An antibody Fv against a Pantoea DUF2541 family protein

We start with an antibody Fv that sits across the strands and neighbouring loops of its target, a DUF2541 family protein from Pantoea. All three heavy-chain CDR loops make contact, along with the third loop of the light chain. Every structure and binding change I describe is a computational prediction, and none has been observed experimentally.

Here is the target: MLKKIILITSLIGLSAPAFAATQCGPFNLRTDKSGWFSVNGERAKTQKITFSKEKGDYANATVKLLVKNSKAPGMVDMELTNLEGKGLLRAQIVRTSQSQIRIRGLYDCEPAK

Here is the starting design: VH: QVQLQESGPGLVKPSETLSLTCTVSGFSMSLYLLHWVRQAPGKGLEWLGVIASTGTSDYNTPFTSRLTISVDTSKNQFSLKLSSVTAADTAVYYCARFESGAFDHWGQGTLVTVSS VL: EIVLTQSPDFQSVTPKEKVTITCRASQSVEKVLHWYQQKPDQSPKLLIKHASQSVSGIPSRFSGSGSGTDFTLTINSLEAEDAATYYCQQSFVFPHTFGQGTKLEIK

Here is the predicted structure of the unmutated complex.
């Protein structure tokens, strides 16, 4: 009498803990329930998250984003660096021509409403 | 206690490079953006540029070809070099710290005169 | 670039009076507008942040209001020590910019 035991091992995805909505200059950064970033309501095209301490610790993380520019053609390359809960954001317009002037910004961050 | 202090030569010859250092204490440079602002005698405030402790910097448009801002976290310092100076670059130069987008602490300022 | 235009450029004022200084932005800066006081031969001092938020150590007679493009700094019951130049500054977008300044003198 041999019963087949089917073990379905579901990998519980390591969902990031909730990222508190954050304002960095003109940019509002939020995550959805899956941990995917949006900037001013635009869902990021790509994201890369690196934790400098424990996985899921957004107080000590670097978040690299590529997101649509809402005011002009093209994309914005963003890097949020959180250290001890204090965030700094670098933003740079990704241009379609290498000869175009790059518009940049460095902002400190605060909790958003 | 948060402190910022500018240092450097007070007199620079035309066409040479103006070089200043800001020494900071009472806070971690890794947590704050640091800026240079200047004020010509009897004139208003002019923002020059910003640096993060990682070395990433950005400059006000008129200065992009002449201005370099750099940081040395091991010395708690960041610095400014402005090349090819003229009499128009005579000013009091301030270093300042950003907090929530505002300059909450300033150095005392240092006058740099560009003269033969 | 966002231009900040202050009004007036200069005002001679009497102690105990209410003083109003305006700052107009060429584009919306939302509430990311700050006010500074600068006395002669001194560094600027932050008075008001984010249009209307108080700053620790600043007398309560200083208040700010506005959003978007139109902002006001108010000094209720002016004191002689308030003779200074006042600047607005935006940090909403690069480049960060200052208004041209408003100089207050005591009559």
């Amino acid at each position: 009498m041999l019963k087949k035991i089917i073990l379905i091992t579901s990998l519980i995805g390591l969902s990031a803990p909730a990222f508190a909505a954050t304002q960095c200059g003109p940019f509002n950064l939020r995550t959805d329930k899956s941990g995917w970033f949006s900037v001013n309501g635009e869902r990021a095209k790509t994201q890369k998250i690196t934790f400098s301490k424990e996985k899921g610790d957004y107080a000590n993380a670097t978040v690299k984003l590529l997101v649509k520019n809402s005011k002009a053609p093209g994309m914005v390359d963003m890097e949020l660096t959180n250290l001890e809960g204090k965030g700094l954001l670098r933003a740079q317009i990704v241009r379609t021509s290498q000869s175009q002037i790059r518009i940049r910004g460095l902002y400190d961050c605060e909790p958003a409403k | 206690q948060v402190q910022l202090q500018e240092s450097g030569p007070g007199l620079v010859k035309p066409s040479e490079t103006l070089s200043l250092t800001c020494t900071v204490s009472g806070f971690s440079m890794s947590l704050y953006l640091l800026h240079w602002v200047r004020q010509a005698p009897g004139k208003g405030l002019e923002w020059l540029g910003v640096i993060a402790s990682t070395g990433t910097s950005d400059y006000n448009t008129p200065f992009t070809s002449r201005l370099t801002i750099s940081v040395d976290t091991s010395k708690n310092q960041f610095s400014l070099k402005l090349s090819s100076v003229t009499a128009a670059d005579t000013a009091v130069y301030y270093c300042a710290r950003f907090e929530s987008g505002a300059f909450d602490h300033w150095g005392q300022g240092t006058l740099v005169t560009v003269s033969s | 670039e966002i231009v900040l235009t202050q009004s007036p450029d200069f005002q001679s004022v009497t102690p105990k009076e209410k003083v109003t200084i305006t700052c107009r932005a060429s584009q919306s800066v939302e509430k990311v507008l700050h006010w500074y006081q600068q006395k002669p031969d001194q560094s600027p001092k932050l008075l008001i942040k984010h249009a209307s938020q108080s700053v620790s150590g600043i007398p309560s007679r200083f208040s700010g209001s506005g959003s978007g493009t139109d902002f006001t700094l108010t000094i209720n019951s002016l004191e002689a020590e308030d003779a200074a130049t006042y600047y607005c500054q935006q940090s909403f977008v690069f480049p960060h910019t200052f208004g041209q300044g408003t100089k207050l003198e005591i009559k």

I mark the binder's heavy and light chains with H: and L:, and residues without a prefix belong to the target. Numbering runs sequentially along each chain.

At the centre, H:Leu33 and L:Phe94 between them cover the target strand from Gly105 to Asp108, while the backbone of CDR-H3 hydrogen-bonds to Asp108. Around them, H:Asp58 forms a salt bridge with Arg104, H:Glu99 forms another with Lys86, and L:Phe92 and L:Val93 rest against Pro26 in a target loop. This design is our first running best.

Mutant 1. What H:p.Phe98Ser with L:p.Phe92Ile does to predicted binding is reduce it, so we keep the starting design. There, H:Phe98 lies against Asp108 and L:Phe92 against Pro26. The mutant cannot be placed reliably on the target, which leaves no new contacts to compare. Losing aromatic surface may be the cost, but we cannot say at which position.

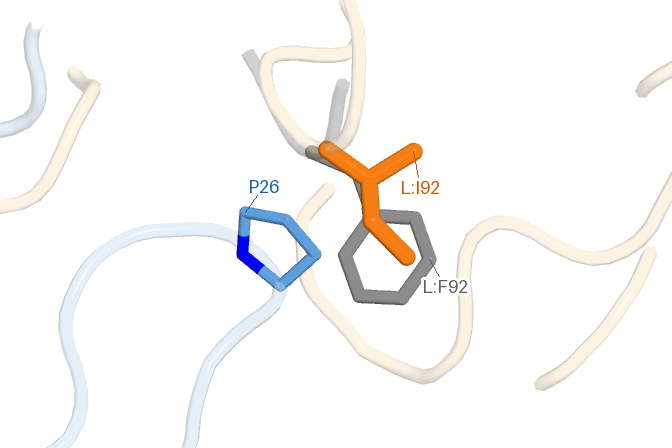
Here is L:p.Phe92Ile beside Pro26, with the old side chain gray, the new one orange and the target's residues blue. Each close-up shows one of several predicted models, with close polar atoms joined by dashes; the text goes by what most predictions agree on, which may be fewer bonds.

Mutant 2. H:p.Ser100Arg with L:p.Val32Phe is likely a large improvement, and it becomes the running best. In CDR-H3, H:Arg100 keeps the backbone hydrogen bond to Asp108 and reaches Glu110 to form a salt bridge. In CDR-L1, where valine has no lasting contact, L:Phe32 settles against Gly25 and Pro26, a natural surface for a flat ring. The pose also shifts. The backbones of H:Tyr59 and L:Phe92 now bond to Arg104 and Tyr107 respectively, and L:Glu30 pairs with Lys71, while some heavy-chain packing on Leu83, Lys86 and Leu106 goes. Either mutation, or both, could drive the gain.

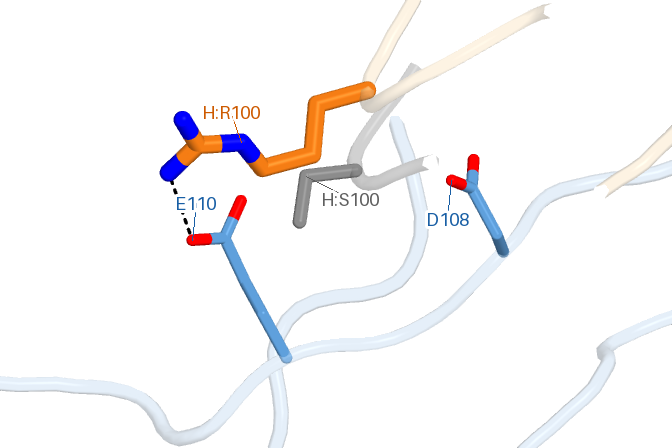
Here is H:p.Ser100Arg with the target's Asp108 and Glu110.

Mutant 3. For H:p.Thr56Asn with L:p.Phe94Pro, the computed outcome is a large loss of engagement, and neither is kept. H:Asn56 retains threonine's contact with Leu106 and adds Arg90. In CDR-L3, L:Phe94 makes a backbone-to-backbone hydrogen bond with Arg104; proline still touches that strand but lacks the bond. The pose moves, and H:Tyr59 loses its own bond to Arg104. Proline has no amide hydrogen and constrains the loop, so I suspect it, although the pair prevents a firm assignment.

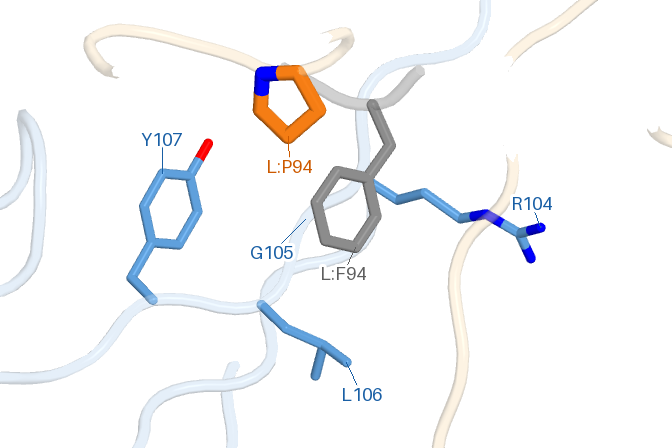
We see L:p.Phe94Pro with the target's Arg104, Gly105, Leu106 and Tyr107.

Mutant 4. Next is H:p.Tyr59Gln with L:p.Phe94Tyr. The predicted verdict: a greatly impaired binder, so the running best stands. H:Gln59 only grazes Arg104, losing the backbone bond. L:Tyr94 gains contact with Tyr107 and a hydrogen bond to the backbone of Leu106, but gives up the backbone pairing with Arg104. The salt bridge from L:Glu30 to Lys71 also goes. As in the previous mutant, new contacts apparently fail to make up for a loosened hold on Arg104.

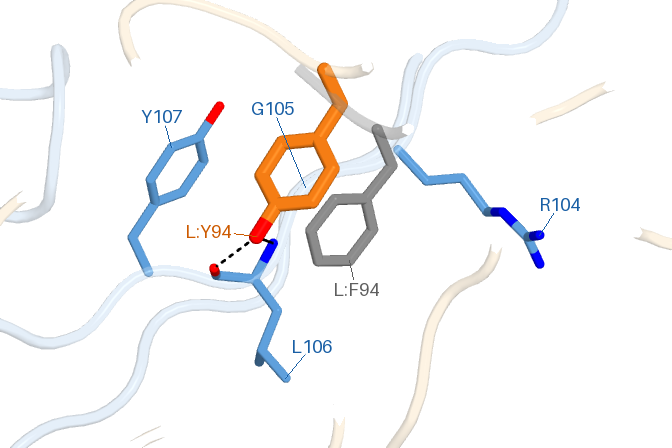
This is L:p.Phe94Tyr beside the target stretch from Arg104 to Tyr107.

Mutant 5. What L:p.Phe32Ala with L:p.Pro95Gln does to modelled binding is reduce it sharply, and we drop both. Alanine is too short to replace the ring against Gly25 and Pro26, and L:Gln95 loses proline's faint touch on Arg104. The Fv shifts, recovering some starting contacts while losing the bonds made by H:Tyr59, L:Glu30 and L:Phe92. This suggests that the ring helps hold the newer pose, though removing a proline could also unsettle CDR-L3.

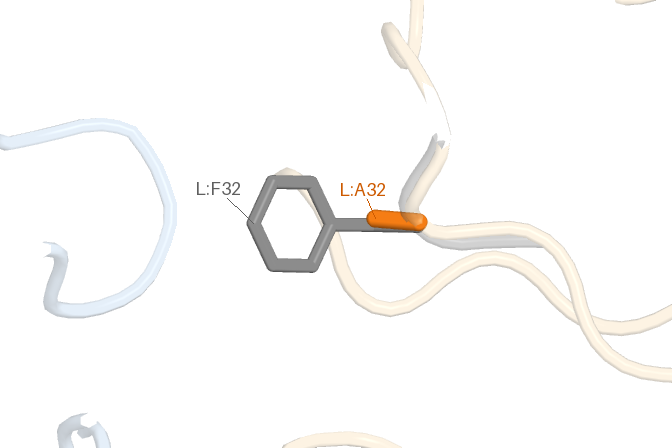
Here is L:p.Phe32Ala, with the old binder laid onto the new pose and no target residue near enough to draw.

Mutant 6. H:p.Arg100Gln with L:p.Phe32Tyr is likely a wash, so the running best stays. Glutamine loses the salt bridge to Glu110 but still lies against it, and adds hydrogen bonds to Asp108. Tyrosine preserves the packing on Gly25 and Pro26 and bonds to the backbone of Gly25. Elsewhere, H:Asp58 gains a salt bridge with Arg90 and loses packing on Arg104. A positive charge at H:100 therefore seems dispensable when other contacts compensate.

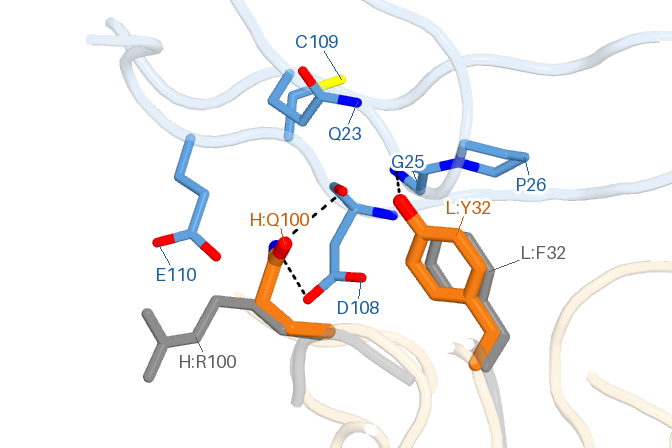
We see H:p.Arg100Gln and L:p.Phe32Tyr with the target's Gln23, Gly25, Pro26 and Asp108 to Glu110.

Mutant 7. For L:p.Phe94Leu, the expected outcome is improved engagement, and we carry it forward. Leucine keeps the backbone pairing with Arg104 and the packing on Arg104 and Gly105. It gives up Leu106, which H:Val50 now contacts. Because this mutation comes alone, it earns the credit. My inference is that the smaller side chain fits this strand more comfortably and leaves room for the heavy chain.

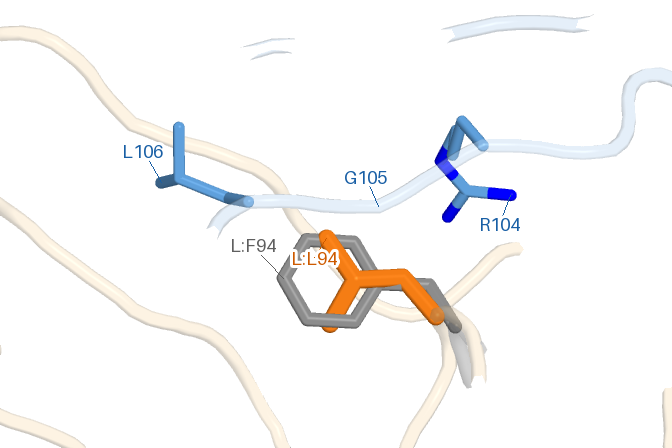
This is L:p.Phe94Leu with the target's Arg104, Gly105 and Leu106.

Mutant 8. Now take H:p.Leu31Asp with H:p.Arg100Ser. The computed verdict: a severely impaired binder, which we set aside. In the running best, H:Leu31 of CDR-H1 touches Lys86 and bonds to it through its backbone, while H:Arg100 engages Asp108 and Glu110. No trustworthy pose emerges for the mutant. Serine is probably too short to reach Glu110, but without new contacts the cause remains uncertain.

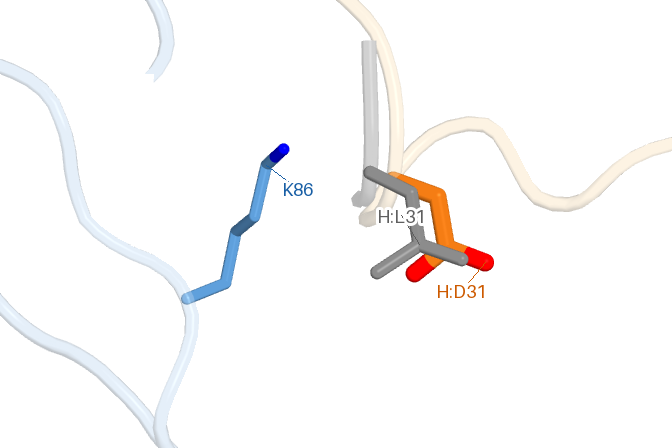
Here is H:p.Leu31Asp near Lys86, with the mutant laid onto the earlier design's pose.

Mutant 9. What H:p.Leu31Asp with H:p.Glu99Lys does to predicted binding is improve it, and both join the running best. H:Asp31 replaces leucine's contacts with a salt bridge to Lys86, and H:Ser30 gains a hydrogen bond to the same lysine, although some packing on Leu106 and Tyr107 is lost. Position H:99 only brushes Asp108, before and after. So aspartate at H:31 can be accommodated, which casts suspicion on the previous mutant's serine. Still, reversing the charge at H:99, near an acidic target residue, may contribute too.

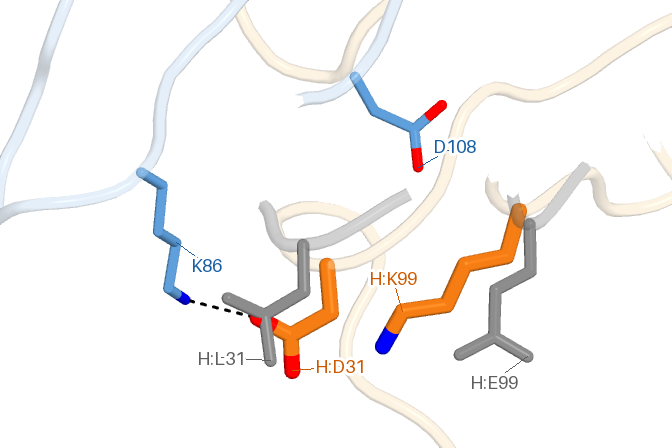
We see H:p.Leu31Asp and H:p.Glu99Lys with the target's Lys86 and Asp108.

Mutant 10. H:p.Tyr59Asp with L:p.Phe92Tyr likely makes little difference, and neither is adopted. H:Asp59 keeps the backbone bond to Arg104, while L:Tyr92 keeps both the packing on Pro26 and the backbone bond to Tyr107. Bonds made through the backbone can survive a large change of side chain, provided the loop stays in place.

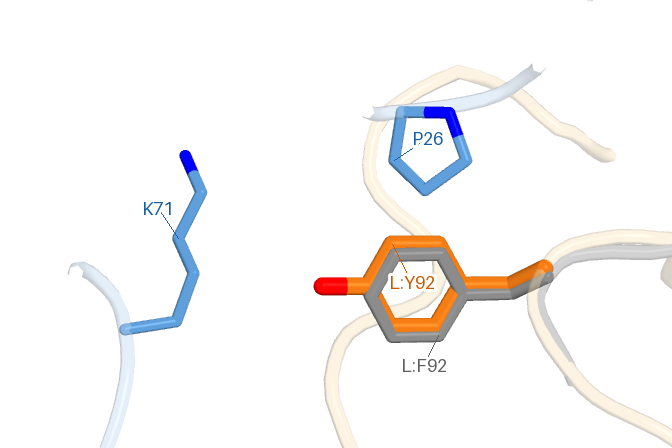
This is L:p.Phe92Tyr with the target's Pro26 and Lys71.

Mutant 11. For H:p.Asp58Thr, the modelled outcome is a large loss of engagement, so the aspartate stays. From CDR-H2, H:Asp58 lies against Arg104 and forms a salt bridge with it. Neutral threonine makes only glancing contact with Arg104 and Leu106. With no other mutation involved, this is our clearest evidence that the charge pair matters.

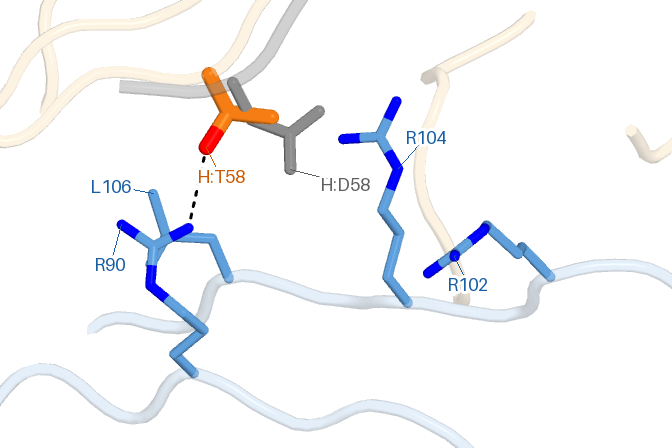
Here is H:p.Asp58Thr among the target's Arg90, Arg102, Arg104 and Leu106.

Mutant 12. Consider H:p.Ser30Asp with L:p.Phe92Met. The predicted verdict: an equivalent binder, leaving the running best unchanged. H:Asp30 loses serine's hydrogen bond and scarcely reaches Lys86, so another acid brings no further salt bridge. L:Met92 preserves the Pro26 packing and the backbone bond to Tyr107, suggesting that a flexible hydrophobic chain can stand in for the ring.

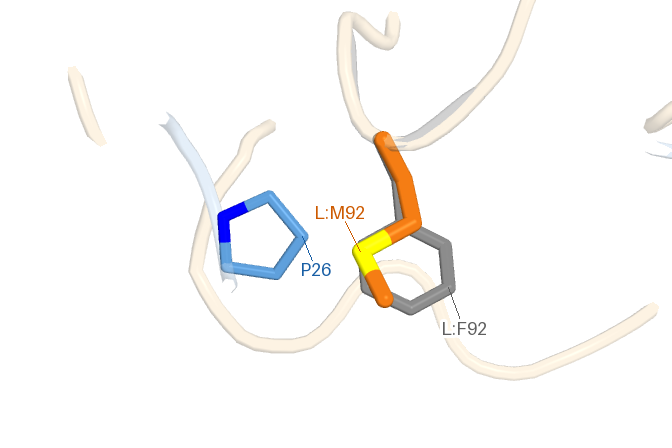
We see L:p.Phe92Met beside the target's Pro26.

Mutant 13. What H:p.Val50Ala with H:p.Phe98Tyr does to computed binding is essentially nothing, and we keep neither. Alanine loses valine's marginal contact with Leu106. Tyrosine, like phenylalanine, just skims Asp108, and it also brushes Leu106. H:Thr56 loses its packing on Leu106 as well, so these contacts appear to carry little weight in this pose.

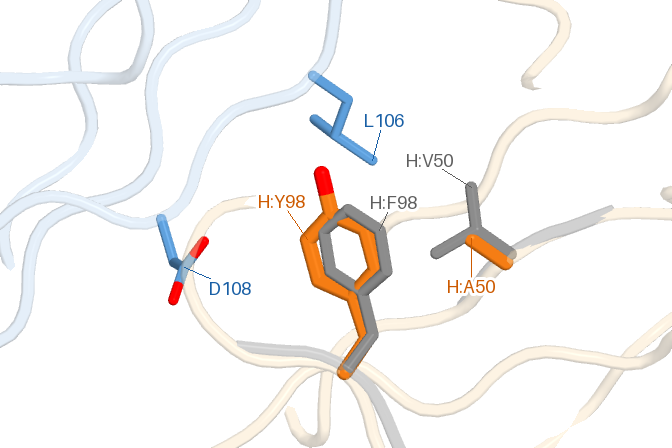
These are H:p.Phe98Tyr and H:p.Val50Ala with the target's Leu106 and Asp108.

Mutant 14. H:p.Arg100Leu with L:p.Leu94Asn is likely an even trade, and the running best holds. H:Leu100 loses the salt bridge but keeps the backbone bond to Asp108 and lies along Asp108, Cys109 and Glu110. L:Asn94 preserves leucine's packing and backbone pairing, adding another hydrogen bond to Arg104. At both positions, fit and backbone geometry seem to matter more than polarity, though opposing effects could cancel.

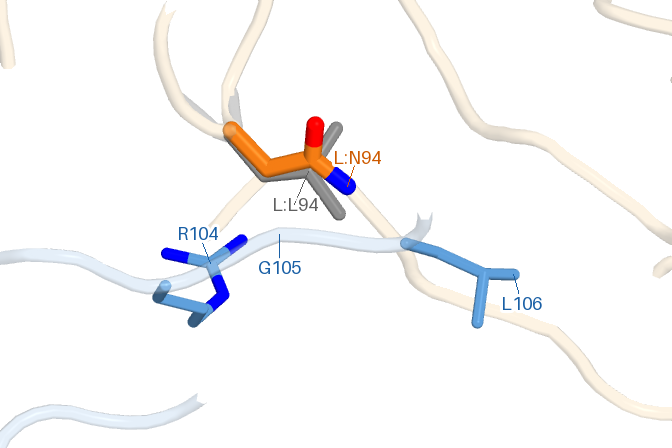
Here is L:p.Leu94Asn with the target's Arg104, Gly105 and Leu106.

Mutant 15. For H:p.Ser57Met, the expected outcome is no real change in engagement, so we retain serine. Both residues bond to Arg90 through their backbone, and the longer side chain finds no new partner, which probably explains the indifference.

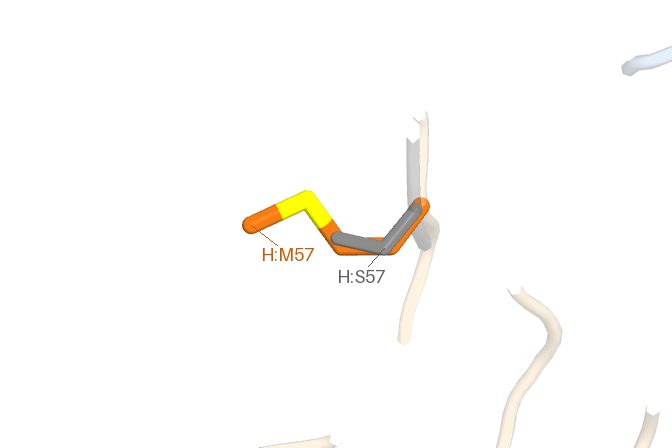
This is H:p.Ser57Met, with no target residue close enough to be drawn.

The overall best is mutant 9, which carries H:p.Leu31Asp, H:p.Glu99Lys, H:p.Ser100Arg, L:p.Val32Phe and L:p.Phe94Leu. It is predicted to bind far better than the start, and its interface is modelled with confidence.

Here is its sequence: VH: QVQLQESGPGLVKPSETLSLTCTVSGFSMSDYLLHWVRQAPGKGLEWLGVIASTGTSDYNTPFTSRLTISVDTSKNQFSLKLSSVTAADTAVYYCARFKRGAFDHWGQGTLVTVSS VL: EIVLTQSPDFQSVTPKEKVTITCRASQSVEKFLHWYQQKPDQSPKLLIKHASQSVSGIPSRFSGSGSGTDFTLTINSLEAEDAATYYCQQSFVLPHTFGQGTKLEIK

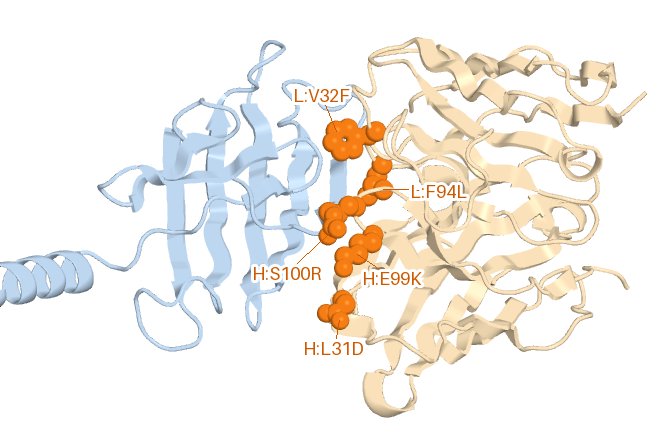
The whole final complex shows the target in pale blue, the binder in pale orange and the side chains that differ from the start as orange spheres.

So what does this target want? The predictions favor a firm hold on Arg104, through aspartate at H:58 and backbone bonds from H:59 and L:94. Leucine suits L:94, and asparagine appears tolerated. They also favor an aromatic ring at L:32 against Gly25 and Pro26, and a side chain at H:100 long enough to reach Glu110, whether arginine, glutamine or leucine, while its backbone bonds to Asp108. Aspartate at H:31, facing Lys86, is favored in the company of lysine at H:99. There is more freedom at H:30, H:50 and H:57, and L:92 accepts phenylalanine, tyrosine or methionine.

Above all, the predictions argue against removing the acid at H:58. With less certainty, because those mutations come in pairs, they also discourage small side chains at L:32 and H:100, stripping the rings from H:98 and L:92 together, and proline or tyrosine at L:94, where the backbone pairing with Arg104 is lost.